# Tuning a minibinder against phosphoglycerate mutase

The target is a phosphoglycerate mutase from Lactobacillales, possibly a single domain of the full protein.

Target sequence: MKVYLIRHSQPDFTQVDKAGYVGYGRDLTRLTTKGIQIADKVAQSPIFDKMQLLLVSPYTRTMETAMEFVKYNDVPTQVELLLHEWRPDKTGRKLEGYQQVKSAYNDYVHGTHNSGFDYETPQDIINRVESVLDKYKNKYSCIGCVTHGQVIRQMVGLNLKTQIPYCGIYQIDYD

Its site combines helices and loops with a little strand. The binder is a 65-residue miniprotein with three helices.

Starting binder: MSYEETVALLKRLFEKAEKHPLADFEELFDVSVILDEVMAKGPGSKYTIEDIVIQIDWLREILKR

Backbone model:
Amino acid sequence: MKVYLIRHSQPDFTQVDKAGYVGYGRDLTRLTTKGIQIADKVAQSPIFDKMQLLLVSPYTRTMETAMEFVKYNDVPTQVELLLHEWRPDKTGRKLEGYQQVKSAYNDYVHGTHNSGFDYETPQDIINRVESVLDKYKNKYSCIGCVTHGQVIRQMVGLNLKTQIPYCGIYQIDYD
Amino acid sequence: MSYEETVALLKRLFEKAEKHPLADFEELFDVSVILDEVMAKGPGSKYTIEDIVIQIDWLREILKR
């Protein structure tokens, strides 16, 4: 099965940060006007011509990106919980800000345990994304996923120095 | 630019990008890991001047948002 992995477009955190939304509340934020324009341009990509299904991570930024794609393309679309971004703590422990999440991220990259958080490992990401793709691999020949930077990095095998732009398109073969 | 001058530029741009209202934390975290290594190991790091310039260009994109 051919799978296109697509990073969400540019989010606007200014509104949620000004209003004091923290943790999951930051994930409620919408795309910027520029983020919508980037998604509209990418919606014209030929990858959608043969795409049989579009799967979408359950974040506002990924769903708004997908809304722009389906505005110009007739592709059945559904939400998949397990396409979510890297989790700094799998137990649902509240991280209180940037520095705590950064500490968990350093542990995730290095395989260390300095932060005390039960961070999601590279293998944890791969396992949950594969559990999604397994549901569709015998039903479809070409699908898309609107997802996140760390999901794309792990599924494609991108090294840390490679940047993943907003609406960046990556392809894997999944069988 | 020398390796040290390139790292100093990366550090300056990273500090500005951390304060940018449209900076994505996850993009900053990717760059911060690279910055920490090149500051600690200098030319002995696994990152070349070209690798550091890629991060500088990425931070410039963030700063234009």
């Amino acid at each position: 099965m051919k799978v296109y992995l697509i990073r969400h477009s540019q989010p606007d955190f200014t509104q949620v940060d000004k209003a004091g939304y923290v943790g999951y509340g930051r994930d409620l934020t919408r795309l910027t006007t520029k983020g919508i324009q980037i998604a509209d341009k990418v919606a014209q990509s030929p990858i959608f011509d043969k795409m049989q299904l579009l799967l979408v991570s359950p974040y506002t930024r990924t769903m708004e990106t997908a809304m722009e794609f389906v505005k110009y393309n007739d592709v059945p679309t559904q939400v998949e919980l397990l396409l979510h971004e890297w989790r700094p703590d799998k137990t649902g422990r509240k991280l209180e800000g940037y520095q705590q999440v950064k500490s968990a991220y350093n542990d995730y990259v290095h395989g260390t345990h300095n932060s005390g958080f039960d961070y999601e490992t590279p293998q944890d990401i791969i396992n949950r994304v594969e559990s999604v793709l397994d549901k569709y691999k015998n039903k479809y020949s070409c699908i898309g996923c609107v997802t996140h930077g760390q999901v794309i990095r792990q599924m494609v095998g991108l090294n840390l120095k490679t940047q993943i732009p907003y609406c960046g398109i990556y392809q894997i073969d999944y069988d | 630019m020398s390796y040290e001058e390139t790292v100093a530029l990366l550090k300056r741009l990273f500090e500005k990008a951390e304060k940018h209202p449209l900076a994505d934390f996850e993009e900053l975290f990717d760059v911060s890991v690279i910055l920490d290594e090149v500051m600690a190991k200098g030319p002995g790091s696994k990152y070349t001047i070209e690798d550091i310039v890629i991060q500088i260009d990425w931070l410039r994109e963030i700063l234009k948002r």

On the target, the site includes a helical face running from Y98 to V109, a loop from L160 to Y166, the D12 loop, and the arginines R7, R26, R61 and R153.

Each trial mutates the binder and is compared with the current lead, the best design so far. All structures are computed, and all outcomes come from scoring their interfaces rather than from measurement.

## 1. What do Y3F, F29Q and Q55A do together?

Prediction: The combination is computed to be strongly unfavorable. In helix 2, F29 lies against the target's Y98, V101, K102 and Y105, while the polar glutamine keeps only Y105. In helix 3, alanine cannot make Q55's hydrogen bonds to target Q163 and the K161 backbone. Position 3 has no lasting contact either way, so the other mutations are likelier causes.

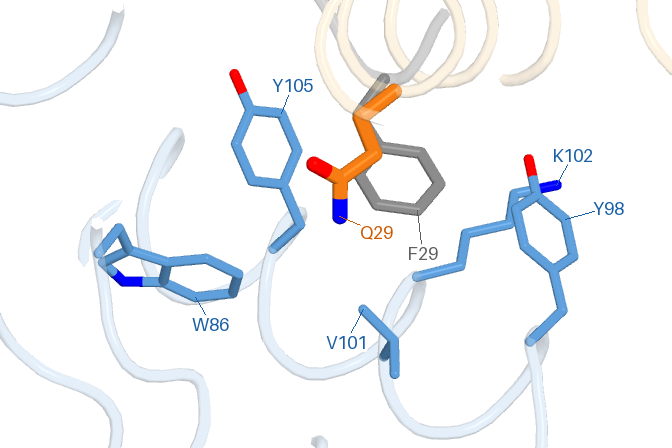
F29Q beside target Y98, V101, K102 and Y105, with the old side chain gray, the new one orange and target residues blue. The close-ups each come from a single predicted structure, whose polar contacts are dashed; the text counts only contacts that most of the models share.

## 2. How do F14M, E18Y and I34T fare?

Prediction: Affinity is expected to fall sharply. In helix 1, tyrosine still rests on target Y98 but lacks E18's hydrogen bond, and methionine gives up F14's glancing contacts. In helix 2, the smaller, more polar threonine loses I34's packing against target L160 and K161. Any of these could contribute.

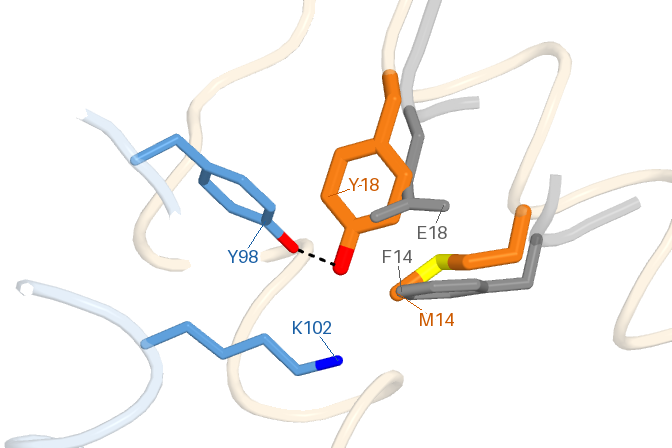
E18Y and F14M near target Y98 and K102.

## 3. What follows from E18F, D30V and W58H?

Prediction: The variant is far inferior by the score, and the model cannot place it reliably. In the current lead, E18 hydrogen-bonds to target Y98, W58 rests on Q163, and D30 makes polar links to Y105, Q150 and R153. Without a dependable pose, the new contacts are unknown.

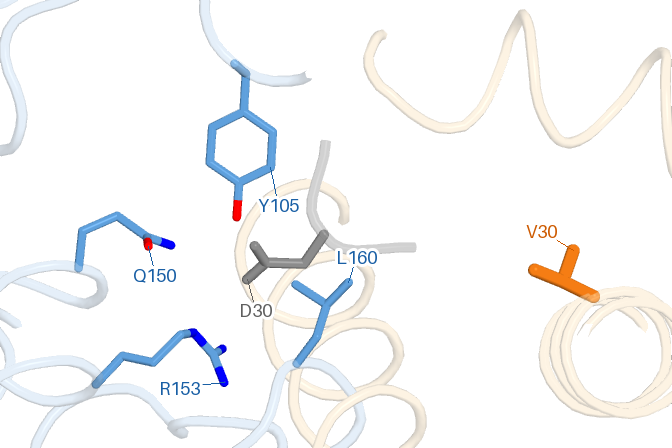
D30V laid onto the earlier design's pose, with target Y105, Q150, R153 and L160.

## 4. What does L22G do?

Prediction: This is expected to be a much weaker binder. L22, in the loop before helix 2, packs against target D12 and T32, whereas glycine only grazes F13, T14 and D17. Lost packing and a floppier loop are both plausible reasons.

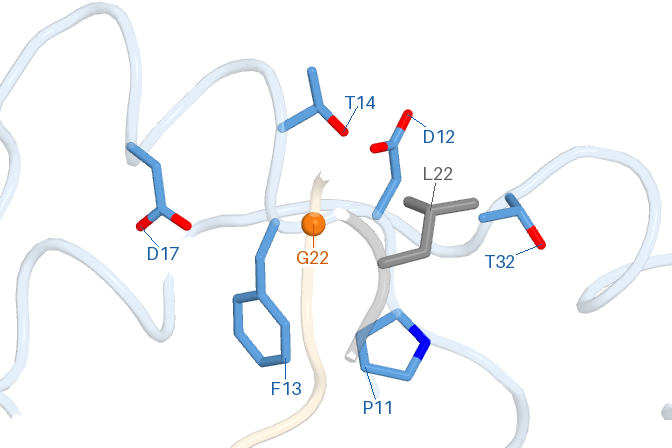
L22G among target D12, F13, T14, D17 and T32.

## 5. How do L22S, Y47M and W58L compare?

Prediction: Computed affinity drops steeply. Serine trades L22's packing for a hydrogen bond to target T14. M47, in a loop, settles against target K161, and L58 still reaches Q163, but binder E27 loses its salt bridge to target R7. The new contacts apparently do not repay the losses.

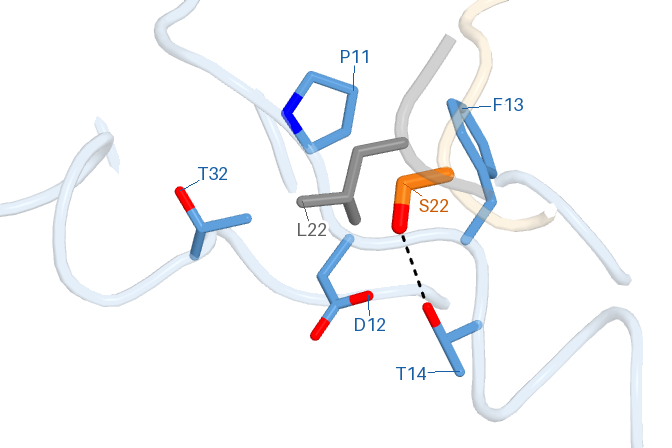
L22S near target D12, T14 and T32.

## 6. What about A23H, L28V and Q55H?

Prediction: The set is expected to reduce affinity. H55 keeps the hydrogen bond to target Q163 but switches its backbone partner from K161 to L160. V28 packs on target Y98, and H23 only skims the surface. Elsewhere, binder I34 leaves target K161 and D30 loses Q150, though no single cause stands out.

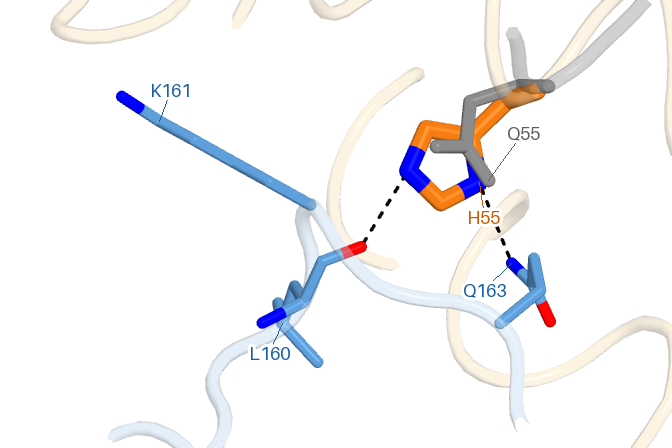
Q55H with target L160, K161 and Q163.

## 7. What is the effect of W58F?

Prediction: The mutation is computed to be highly unfavorable. In helix 3, tryptophan reaches target Q163, while phenylalanine makes no persistent contact. Both are aromatic, so the larger ring's reach may be what matters, although L58 also reached Q163 in trial 5.

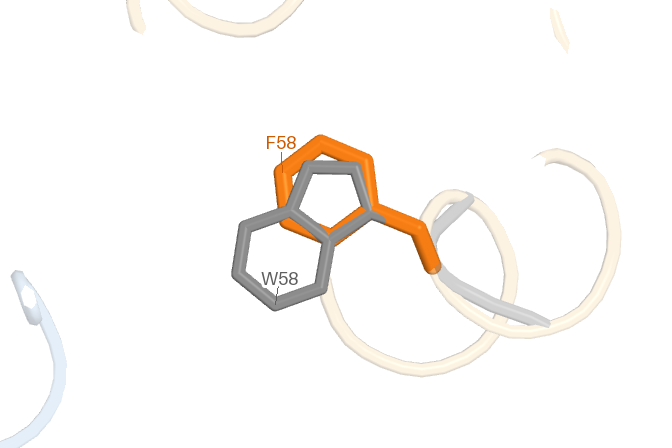
W58F, with the old binder laid onto the new pose and no target residue close enough to draw.

## 8. Where do E18I, E27I and L28E lead?

Prediction: Modelled affinity falls a long way. The isoleucines remove E18's hydrogen bond to target Y98 and E27's salt bridge to R7, and binder R65 leaves target Y166. E28 packs on Y98 and binder E26 picks up R7, but these gains seem not to make up for the lost polar contacts.

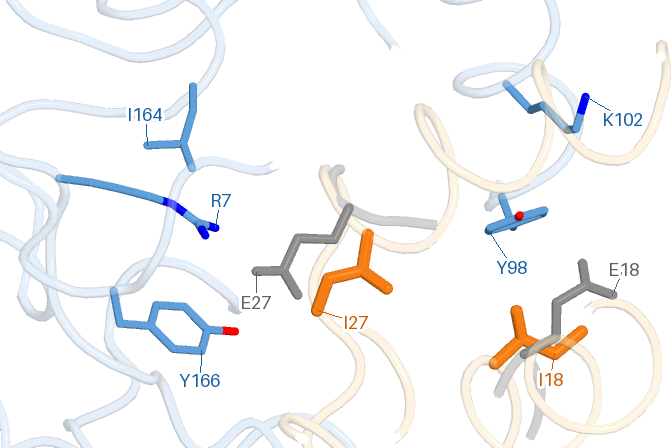
E27I and E18I with target R7, Y98, K102 and Y166.

## 9. What happens with F29P?

Prediction: The variant is markedly inferior by the score. Proline retains target Y98 and Y105 but misses V101 and K102, and binder E18 loses its hydrogen bond to Y98. The small ring probably underfills this patch, and it may also strain helix 2.

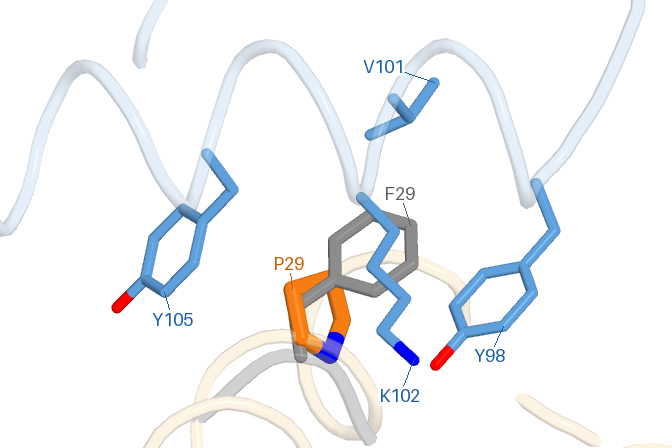
F29P facing target Y98, V101, K102 and Y105.

## 10. What do L22K, Q55I and W58R bring?

Prediction: A much weaker binder is expected, in a different pose. K22 leaves target D12 and T32 for D17 and a backbone hydrogen bond to R26. I55 has none of glutamine's hydrogen bonds, and R58 merely brushes target Y166. With the whole binder shifted, the effects cannot be separated.

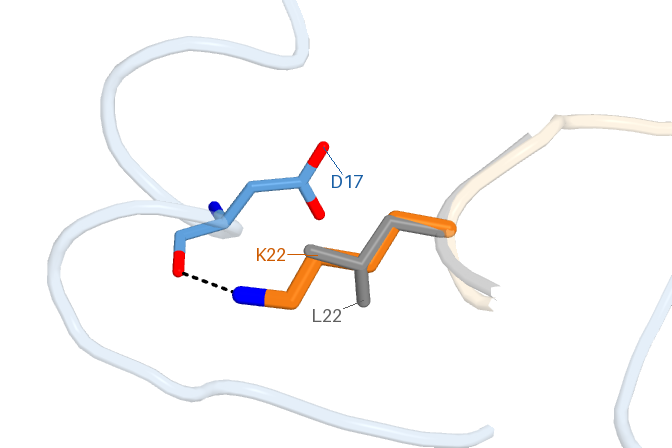
L22K near target D17, with the old binder laid onto the new pose.

## 11. How do E18K, L22W and E27D perform?

Prediction: Together they are computed to be unfavorable. W22 keeps leucine's partners, adds target Q10 and hydrogen-bonds to D12. D27 holds the R7 salt bridge and gains Y166. However, K18 loses the hydrogen bond to target Y98, and binder R65 lets go of Y166. Those losses may outweigh the extra packing.

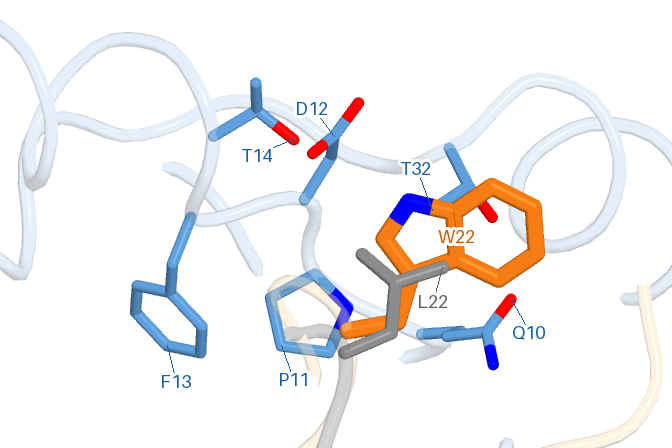
L22W among target Q10, D12 and T32.

## 12. What does F29D change?

Prediction: Affinity is predicted to fall substantially. Like glutamine, aspartate touches only target Y105, and binder E18 again parts from Y98. A short, charged side chain seems poorly matched to this largely nonpolar surface.

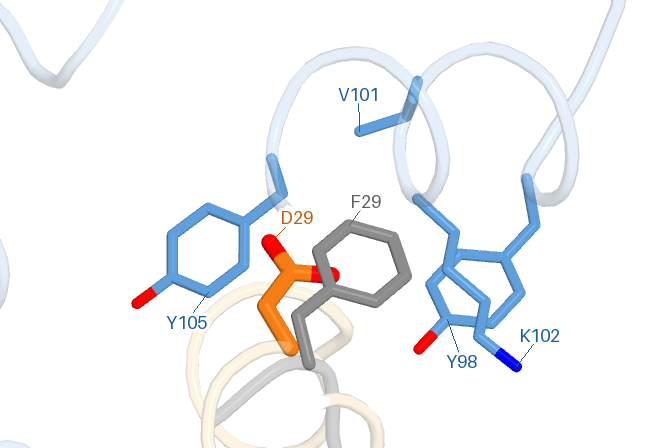
F29D against target Y98, V101, K102 and Y105.

## 13. What comes of F25W, E27D and F29L?

Prediction: The combination is expected to enhance affinity, and it becomes the current lead. W25 keeps phenylalanine's contacts with target R26 and Y98 and extends to G97 and V101. L29 covers the same target residues as F29, while D27 retains the R7 salt bridge and adds a hydrogen bond to Y166. Broader nonpolar coverage is a plausible reason, but no mutation is tested alone.

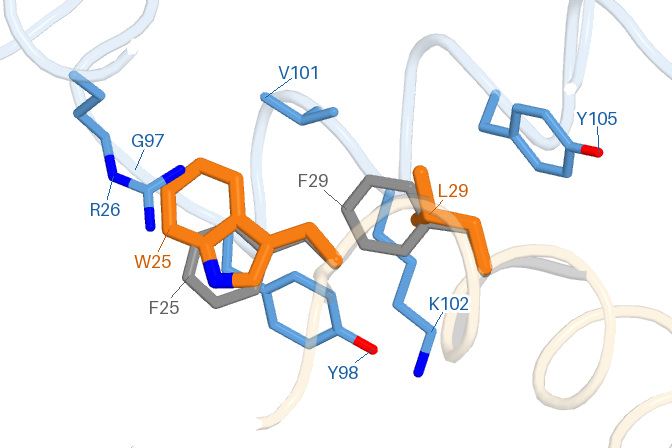
F29L and F25W with target R26, G97, Y98, V101, K102 and Y105.

## 14. What difference does F14Y make?

Prediction: Computed affinity is about the same, so the current lead stays. The added hydroxyl hydrogen-bonds to target Y98, but binder E18 loses its own bond to that residue. One appears simply to replace the other.

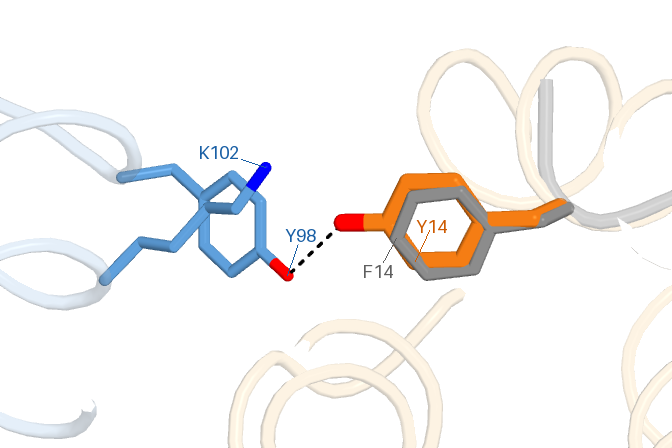
F14Y near target Y98 and K102.

## 15. How does D30P fare?

Prediction: The variant is superior by the score and becomes the current lead. Proline gives up aspartate's hydrogen bond to target Y105 and salt bridge to R153, and packs against Y105 and L160. Binder L28 and W58 also shed contacts, so the contacts alone do not explain the gain. Perhaps a compact nonpolar ring fits here without the cost of stripping water from a charge.

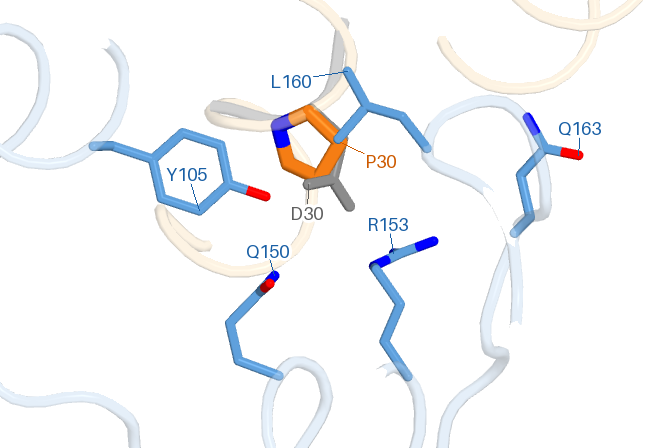
D30P with target Y105, Q150, R153 and L160.

## 16. What is the result of S32H?

Prediction: Modelled affinity is essentially unchanged, and the mutation is not kept. In helix 2, histidine rests on target K102 just as serine does. Binder E18 gains a salt bridge to K102 while L29 loses target Y98, changes that may cancel.

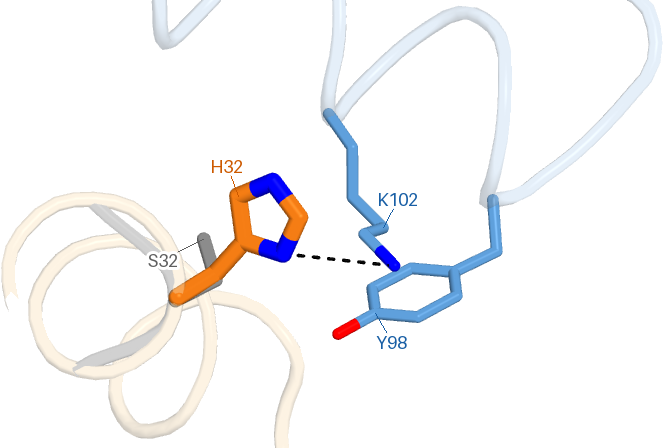
S32H beside target Y98 and K102.

## 17. What about P30Y?

Prediction: The mutation is expected to reduce affinity. Tyrosine keeps target Y105 and L160 and also reaches R153 and Q163, so lost contacts are not the explanation. Its bulk may fit less comfortably, or proline may favor a useful backbone shape.

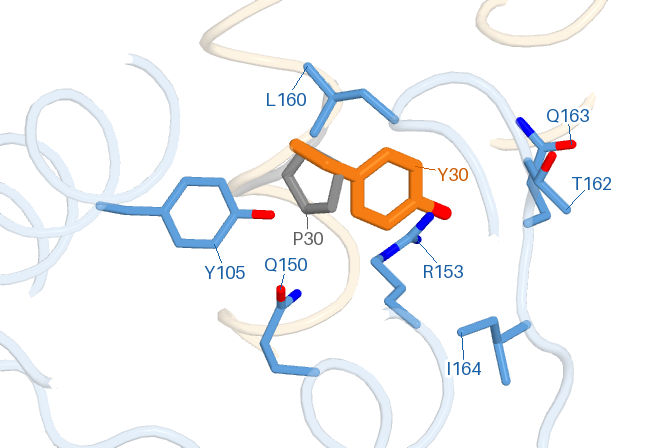
P30Y among target Y105, R153, L160 and Q163.

## 18. What do D27E, L29F and I54Q do together?

Prediction: The set is computed to be roughly neutral, and the current lead stands. E27 keeps target R7 and Y166, and F29 covers leucine's patch. In helix 3, Q54 turns isoleucine's faint contacts into hydrogen bonds to target Q163 and the K161 backbone, with no clear net benefit. Restoring E27 and F29 at no apparent cost hints that W25 mattered in trial 13, though Q54 and P30 cloud the comparison.

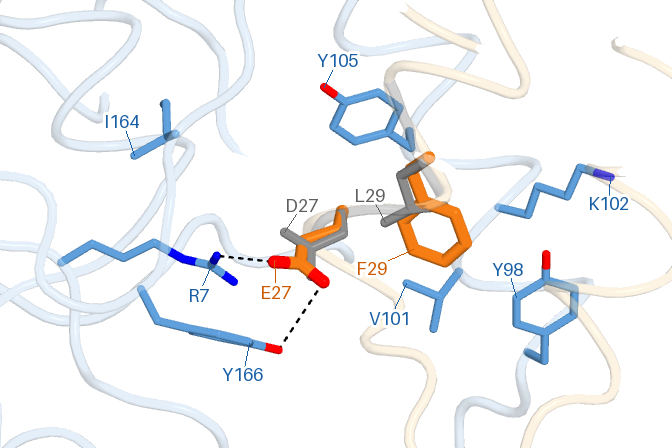
L29F and D27E with target R7, Y98, V101, K102, Y105 and Y166.

## The overall best design

The design from trial 15 carries F25W, E27D, F29L and D30P. It is predicted to bind more strongly than the start, with a confidently modelled interface.

Final binder: MSYEETVALLKRLFEKAEKHPLADWEDLLPVSVILDEVMAKGPGSKYTIEDIVIQIDWLREILKR

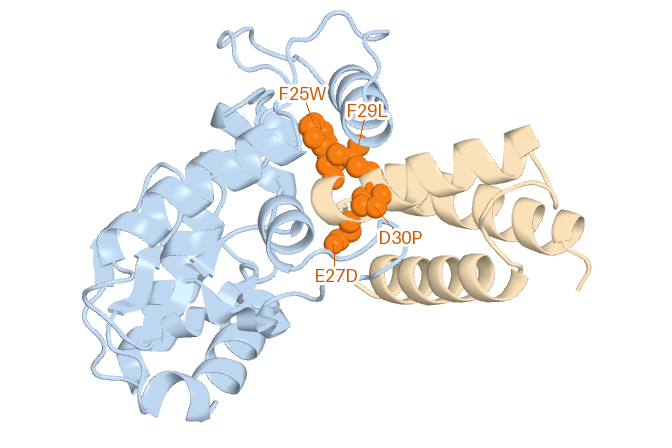
The final complex, with the target pale blue, the binder pale orange and side chains that differ from the start as orange spheres.

## What this target wants

The predictions favor nonpolar side chains on helix 2, facing the target's Y98–V109 helix and L160. That means tryptophan at binder position 25, leucine or phenylalanine at 29 and compact proline at 30, supported by V33 and I34. Polar residues or proline at 29, and tyrosine at 30, are best avoided.

Near target R7, the favored designs place the binder's acidic D24, E26 and either aspartate or glutamate at 27. They also keep a hydrogen bond to target Y98, supplied by binder E18 or Y14.

On either side, the predictions favor retaining L22 against the target's D12 loop, and Q55 and W58 against its K161–Q163 stretch. Single mutations argue against glycine at 22 and phenylalanine at 58, while the case for Q55 rests on combined changes. Extra contacts alone are no reason to expect a stronger binder.